# A nanobody against a DUF2325 protein

A threonine at the end of a helix, one residue short of the chain's end, is the landmark of this site: several CDR2 residues of the starting nanobody gather around it. The target is a DUF2325 domain-containing protein from Sandaracinus amylolyticus, possibly just one domain of it. All structures and changes in binding described here are computed, not measured.

Target sequence: MRLALIGGISRSADTYRKLAGDMGHALEVHDGEVGGRGSVGLRSVIARADVVLVLTDVNSHGAVGIARREAREAGKPAVLLRRCGLARLRALLETL

Starting nanobody: EVQLVESGGGVVQPGGSLRLSCVASRITLANRVVAWYRQTPGNQRDWLATILRFDILVYADSVKGRFTVSRDNAKNTVYLQMNSLRPEDTALYYCRDMQDNYWGQGTLVTVSS

Predicted starting complex, target first:
Amino acid sequence: MRLALIGGISRSADTYRKLAGDMGHALEVHDGEVGGRGSVGLRSVIARADVVLVLTDVNSHGAVGIARREAREAGKPAVLLRRCGLARLRALLETL
Amino acid sequence: EVQLVESGGGVVQPGGSLRLSCVASRITLANRVVAWYRQTPGNQRDWLATILRFDILVYADSVKGRFTVSRDNAKNTVYLQMNSLRPEDTALYYCRDMQDNYWGQGTLVTVSS
Repeated sequence: MRLALIGGISRSADTYRKLAGDMGHALEVHDGEVGGRGSVGLRSVIARADVVLVLTDVNSHGAVGIARREAREAGKPAVLLRRCGLARLRALLETL
Repeated sequence: EVQLVESGGGVVQPGGSLRLSCVASRITLANRVVAWYRQTPGNQRDWLATILRFDILVYADSVKGRFTVSRDNAKNTVYLQMNSLRPEDTALYYCRDMQDNYWGQGTLVTVSS
């Protein structure tokens, strides 16, 4: 599947992408920030995804709300995750 | 060759309940990620709920608490139990195998008095 991780730390993004790739998925990471350009980049990442993963503890609740709304408007499943490190991401990916 | 077939749609009064079925042939649903969607005329399909592997359930906010997904592996079937139905739930309902992107043809639900 193609997955979008919203709120992931950009410096860890390559590690997350590799983990997902090793399990047969394609992961895009977006930091959840919509300032400056609005939500254009966020919408594009969500539009390409089969499933959207929203980190709830690293985003502001406003940013979580925006990501959830964009996923809903795109008709995409959204999974809310708290404290998603590599171990929790691996566990989730095993359910996909 | 692979088919997903939805059934159980019909006409129901507001506040009523329906159970939809998604039966698969030529694939086994037991280890698959299966999602339910609905569509009204002129709009995109809306995601409602997904049953993941190991029967982990994810719901859209619009249906959480009213709709429930379940799986019966013996019958190769995924269900959508819809309770407290409202006129805005009127739609064509689809199931989808998310791993290979198979869709059913849909079952119509009409909620009206």

Residues are numbered sequentially along each chain, without an antibody numbering scheme. Each round mutates the running best, which is initially the starting nanobody.

## CDR2 and the end of the target chain

Binder Ile56, in CDR2, rests against that threonine, the target's Thr95. Would the Ile56Val variant be predicted to bind less well than the running best?

No, it is predicted to bind better, and it becomes the running best. Valine only grazes Thr95, while binder Leu52 gains contact with the target's Leu96. The shorter side chain may let the loop settle differently.

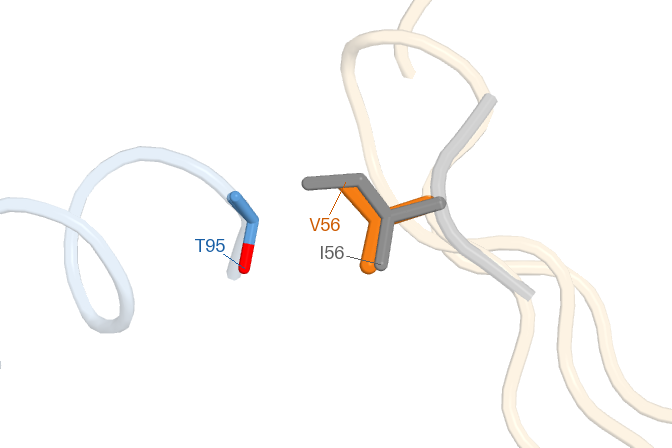
Ile56Val beside target Thr95, with the old side chain gray, the new one orange and target residues blue, as in the other close-ups. Here and below, any dashes link polar atoms that lie close in one sampled model; some don't hold up in repeat predictions, and the text doesn't count them.

Leu52, also in CDR2, now lies against the target's Thr95 and Leu96. Would Leu52Ile be expected to help or hurt the interaction?

It hurts badly in the prediction, so leucine stays. The variant cannot be placed reliably on the target. The two residues are equally large and similarly hydrophobic but branch at different points, which suggests that shape matters here.

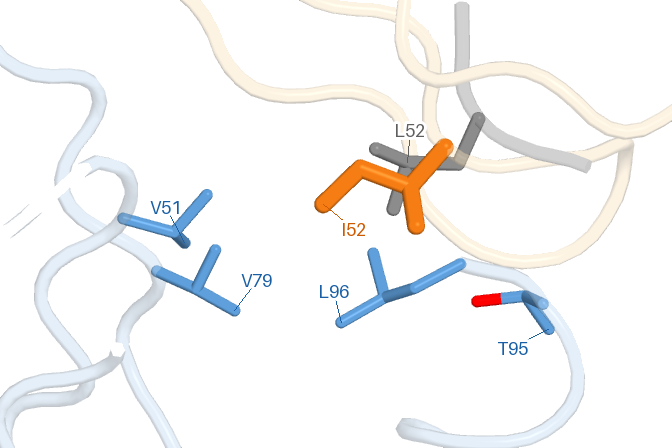
Leu52Ile with target Val51, Val79, Thr95 and Leu96.

## Around the target's Pro77 and Asp50

Binder Thr50, in CDR2, just brushes the target's Pro77. How does predicted binding shift, if at all, with Thr50Ile?

It shifts upward, and Ile50 is carried forward. Isoleucine sits firmly against Pro77. Trading a hydroxyl for more hydrocarbon probably suits the proline's nonpolar ring.

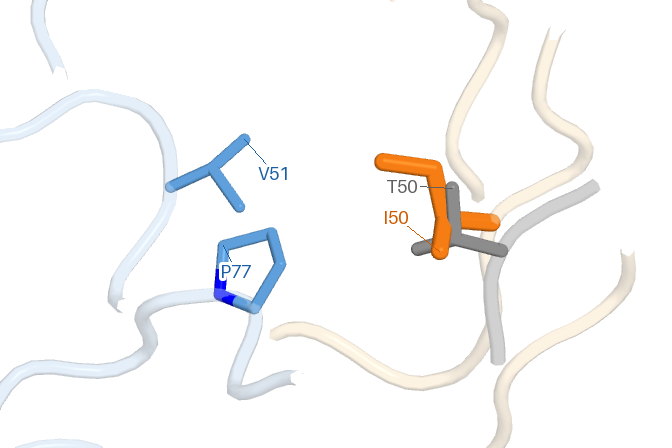
Thr50Ile with target Val51 and Pro77.

Binder Met98, in CDR3, contacts the target's Met1 and Asp50. Does Met98Ile make the modelled association less stable?

Yes, it becomes less stable in the model, and the running best keeps methionine. Isoleucine touches the same target residues, so the contacts do not explain the loss.

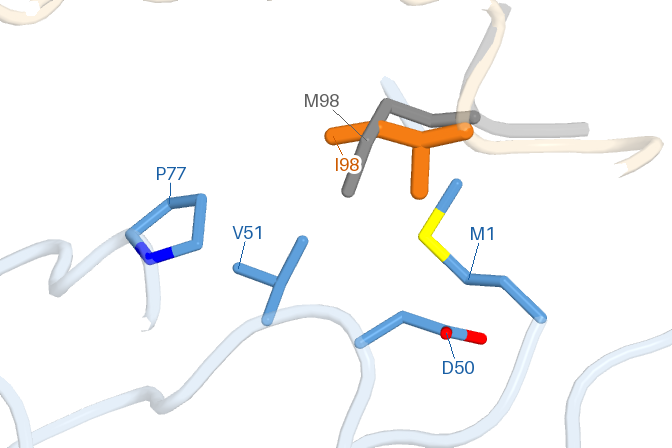
Met98Ile with target Met1, Asp50, Val51 and Pro77.

## The helix end and the neighbouring strand

Binder Phe54, in CDR2, leans on the target's Thr95. Does Phe54Arg sacrifice predicted binding strength?

No, predicted strength is about the same, and the running best is unchanged. Arginine gives up Thr95 and forms a salt bridge with the target's Glu94. The charge pair may simply repay the lost packing.

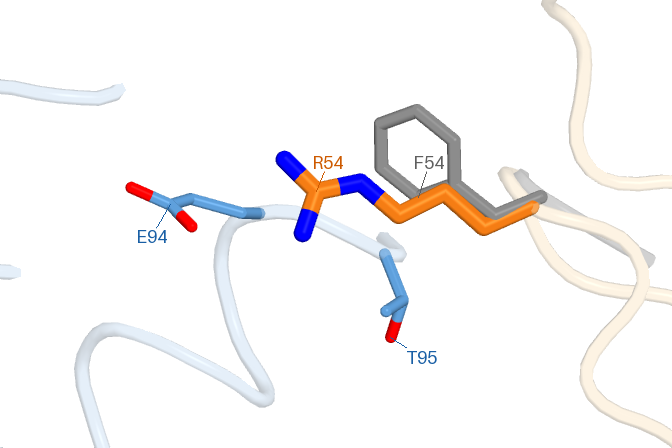
Phe54Arg with target Glu94 and Thr95.

Binder Val58, in CDR2, meets the target's strand residue Val79. In CDR3, Met98 contacts the target's Met1 and Asp50, and Gln99 skims Met1 and Leu96. Is a colleague right to expect poorer binding from Val58Phe, Met98Ile and Gln99Arg together?

No, predicted binding is comparable, and the set is not adopted. Phe58 and Ile98 keep their predecessors' partners, while Arg99 only grazes Met1. Since Met98Ile alone is unfavorable, its companions may compensate, though this round cannot say which one does.

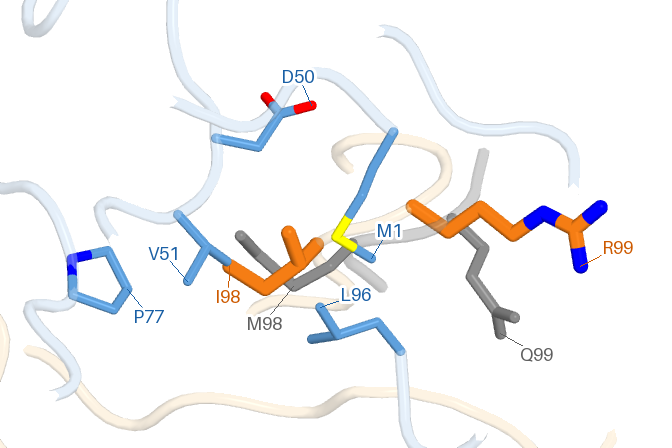
Met98Ile and Gln99Arg with target Met1, Asp50, Val51, Pro77 and Leu96.

Binder Val33, in CDR1, touches the target's Met1 and Leu96, while Phe54 meets Thr95 and Val58 meets Val79. Would a variant with Val33Tyr, Phe54Tyr and Val58Tyr be predicted to bind less well than the running best?

Yes, the prediction is weaker, and it is set aside. Tyr33 adds a hydrogen bond to the backbone of target Leu96, Tyr58 reaches target Leu92, and Tyr54 only skims Glu94 and Thr95. Binder Tyr37 and Gln44 pick up the target's Gly75 and Glu73, respectively. However, binder Trp47 loses target Lys76, Ile50 loses Pro77, and Met98 loses Asp50. The added bulk may shift the whole nanobody, at a cost the new contacts do not cover.

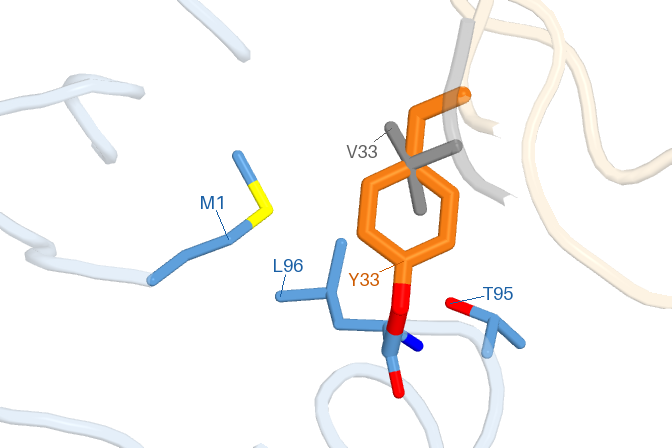
Val33Tyr with target Met1, Thr95 and Leu96.

Binder Thr28, in CDR1, has no lasting contact with the target. Val56 lightly touches the target's Thr95, as Gln99 does Met1 and Leu96. Would Thr28Ser, Val56Ile and Gln99Ser together help or hurt the modelled interaction?

Neither, really, so the running best stands. Neither serine engages the target, Ile56 rests on Thr95 again, and binder Val58 loses target Val79. Restoring isoleucine has no evident predicted cost in this company, so valine's earlier advantage may depend on context.

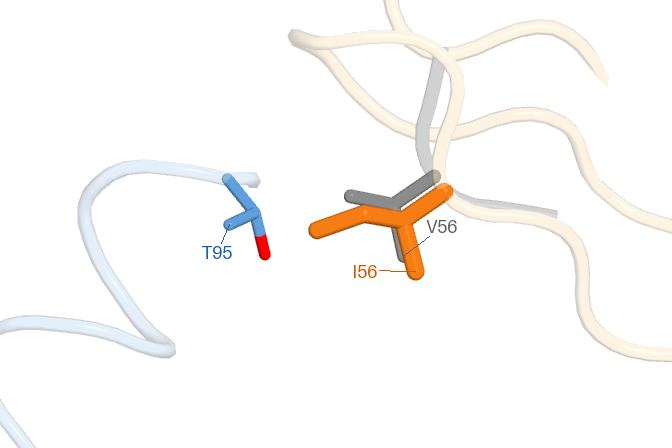
Val56Ile beside target Thr95.

Binder Arg96, in CDR3, forms a salt bridge with the target's Asp50. Phe54 and, more lightly, Val56 touch the target's Thr95. How does predicted binding shift with Phe54Met, Val56Gln and Arg96His?

It shifts sharply downward, and none is kept. Gln56 lies against Thr95 and Met54 grazes it, but His96 has no steady partner. Binder Ile50 also loses target Pro77, and Leu52 loses Leu96. Histidine is shorter than arginine and usually uncharged, making the broken salt bridge a plausible cause, though the round does not isolate it.

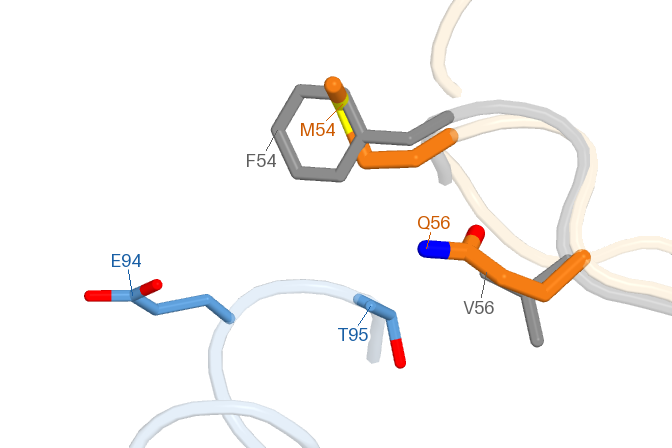
Phe54Met and Val56Gln with target Glu94 and Thr95.

Binder Val58 still sits against the target's Val79. Does Val58Phe alone make the computed association less stable?

No, computed stability is about the same, and valine remains. The ring contacts Val79 and finds no further partner, so its extra surface apparently adds little here.

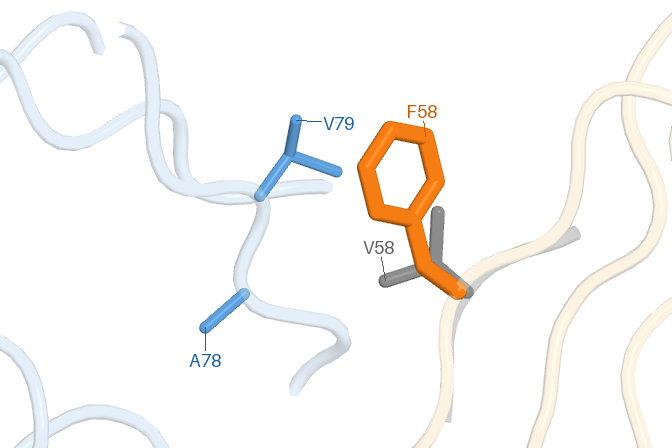
Val58Phe with target Ala78 and Val79.

## Around the target's Thr95, Leu96 and Met1

Binder Val33 contacts the target's Met1 and Leu96, and Leu52 contacts Thr95 and Leu96. Binder Arg53, in CDR2, lies against Thr95 and shares a backbone-to-backbone hydrogen bond with it. Do Val33Ile, Leu52Tyr and Arg53Glu sacrifice predicted binding strength?

Yes, a great deal of it, and the variant is dropped. No dependable binding pose emerges. Added bulk and a reversed charge are both possible causes, and this round cannot separate them.

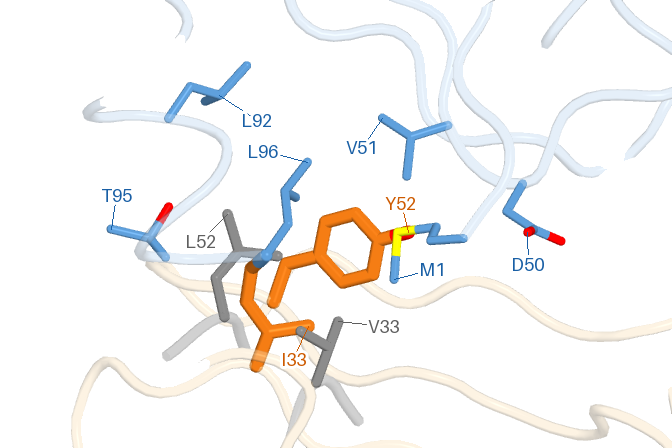
Leu52Tyr and Val33Ile with target Met1, Asp50, Val51, Leu92, Thr95 and Leu96.

The next round changes only binder Leu52, the neighbour of target Thr95 and Leu96. Is a colleague right to expect Leu52Tyr to bind more poorly than the running best?

Yes, the prediction is far poorer, so leucine stays. Again the model finds no convincing pose. This mutation could account for the previous result by itself, leaving Val33Ile and Arg53Glu unjudged. With isoleucine also unfavorable, the position seems to need leucine's particular shape.

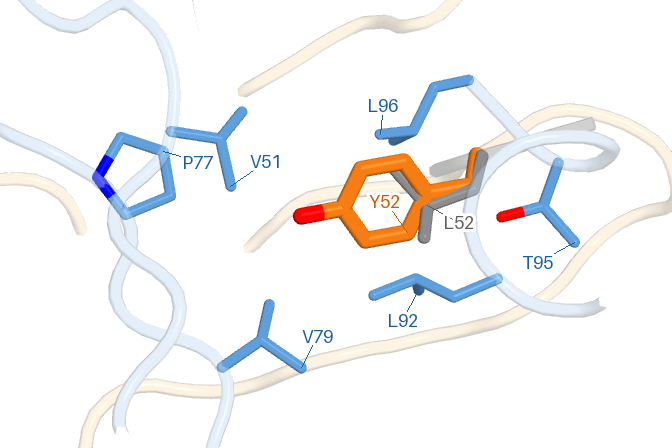
Leu52Tyr with target Val51, Pro77, Val79, Leu92, Thr95 and Leu96.

Binder Phe54 still leans on the target's Thr95. Would the Phe54Tyr variant be predicted to bind less well than the running best?

No, about as well, and it is not taken up. Tyrosine keeps the Thr95 contact, and its hydroxyl appears to add nothing. The predicted loss with three tyrosines therefore probably involves position 33, position 58 or the combination.

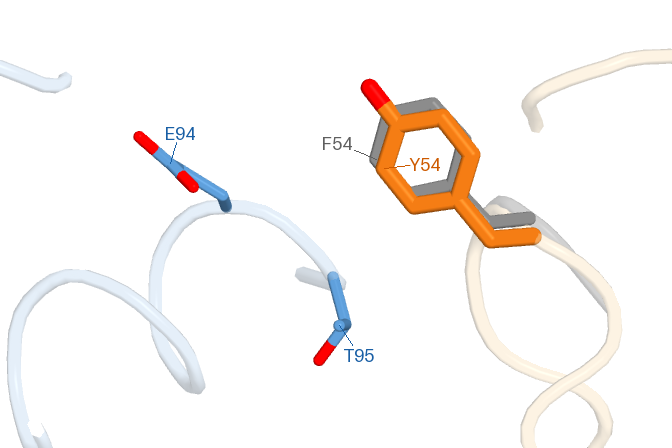
Phe54Tyr with target Glu94 and Thr95.

Binder Met98 lies against the target's Met1 and Asp50. Would Met98Phe be expected to help or hurt?

Neither, according to the prediction, and methionine is retained. Phenylalanine keeps the same partners, although binder Val33 loses target Met1. There seems to be room for a ring but no net reward for it.

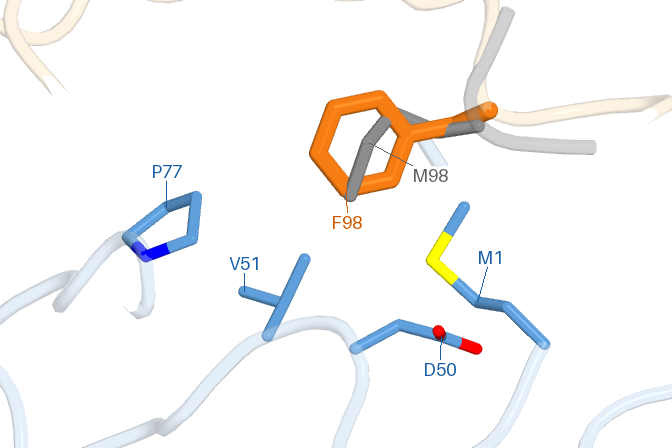
Met98Phe with target Met1, Asp50, Val51 and Pro77.

## Across the CDR loops

Binder Phe54 contacts the target's Thr95, Val58 its Val79, and Met98 its Met1 and Asp50. How does predicted binding shift when Phe54Arg, Val58Phe and Met98Ile are combined?

It shifts upward, and all three enter the running best. Arg54 forms a salt bridge with target Glu94, Phe58 spans Val79 and Leu92, and Ile98 only brushes Met1, Asp50, Val51 and Pro77. In the framework, binder Tyr37 hydrogen-bonds to the backbone of target Gly75, Asp46 forms a salt bridge with target Arg72, and Trp47 trades target Lys76 for Ala78.

Singly, these mutations are predicted to be neutral or harmful. Together they may seat the nanobody a little differently, letting its framework engage more of the target.

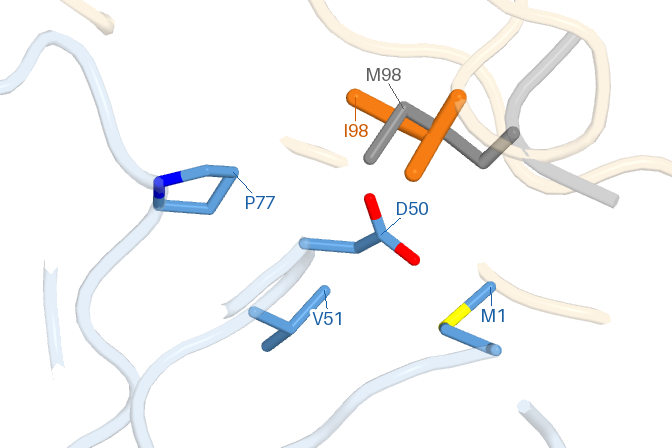
Met98Ile with target Met1, Asp50, Val51 and Pro77.

Binder Arg54 now pairs with target Glu94, Phe58 covers Val79 and Leu92, and Ile98 skims Met1, Asp50, Val51 and Pro77. Do Arg54Met, Phe58Pro and Ile98Ser make the modelled association less stable?

Yes, far less stable in the model, and the running best holds. The variant has no trustworthy pose. It removes a charge and much nonpolar surface, and proline may distort the backbone, but no single mutation can be blamed.

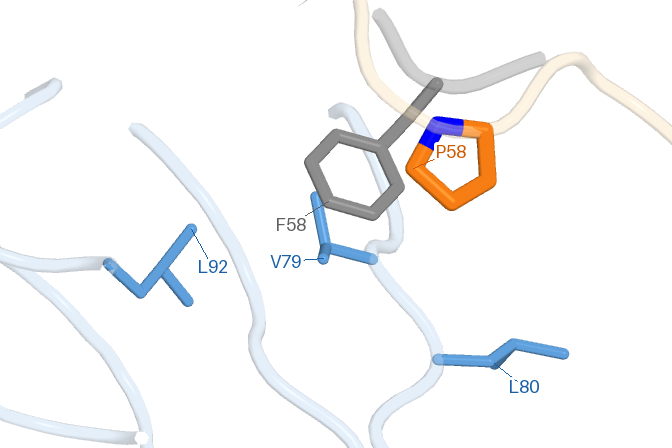
Phe58Pro, with the variant laid onto the earlier design's pose, near target Val79, Leu80 and Leu92.

Binder Thr28, in CDR1, makes no persistent contact with the target. Does Thr28Ser sacrifice predicted binding strength?

No, predicted strength is preserved, and the running best keeps threonine. Serine does not engage the target either, so the missing methyl group probably matters little.

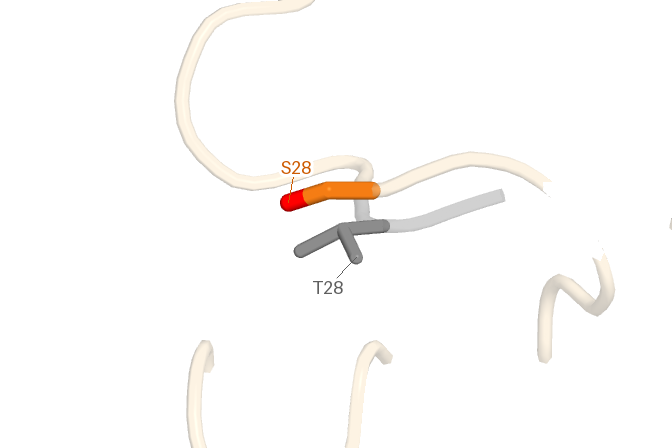
Thr28Ser, with no target residue close enough to be drawn.

## What this target wants from a binder

The best design overall carries Thr50Ile, Phe54Arg, Ile56Val, Val58Phe and Met98Ile. It is predicted to bind far better than the starting nanobody, and its interface is modelled with confidence.

Final nanobody: EVQLVESGGGVVQPGGSLRLSCVASRITLANRVVAWYRQTPGNQRDWLAIILRRDVLFYADSVKGRFTVSRDNAKNTVYLQMNSLRPEDTALYYCRDIQDNYWGQGTLVTVSS

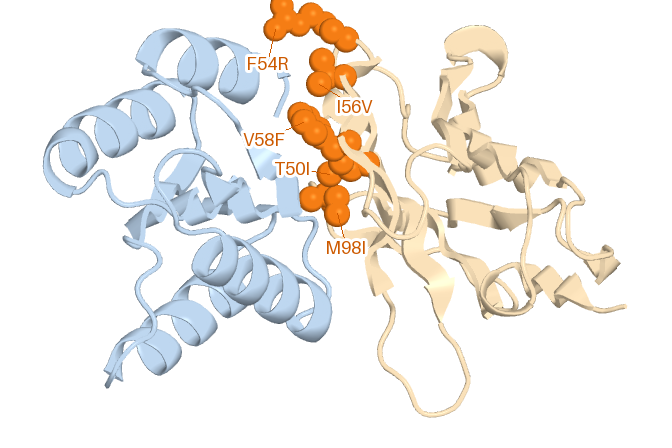
The whole final complex, with the target pale blue, the binder pale orange and the side chains that differ from the start shown as orange spheres.

The predictions favor a close, mostly nonpolar fit around the target's Thr95 and Leu96. Binder position 52 needs leucine among the residues tried. Around it, Val33 contacts target Met1 and Leu96, Val56 meets Thr95, and Arg53 holds Thr95 through a backbone hydrogen bond. Against target Pro77, hydrophobic Ile50 is preferred to threonine.

They also favor Arg54 facing target Glu94 and Phe58 over target Val79 and Leu92, as a set with Ile98. The framework completes the modelled interface: binder Trp47 lies on target Pro77 and Ala78, Tyr37 bonds to Gly75, and the acidic Asp46 and Asp61 pair with target Arg72 and Arg68.

The predictions argue against isoleucine or tyrosine at binder position 52, Met98Ile on its own, and tyrosines at 33, 54 and 58 together. Arg96His and Phe58Pro deserve caution, though each appears only alongside other mutations. Above all, they favor judging neighbouring mutations in combination, because a side chain that adds nothing alone can still belong in the best design.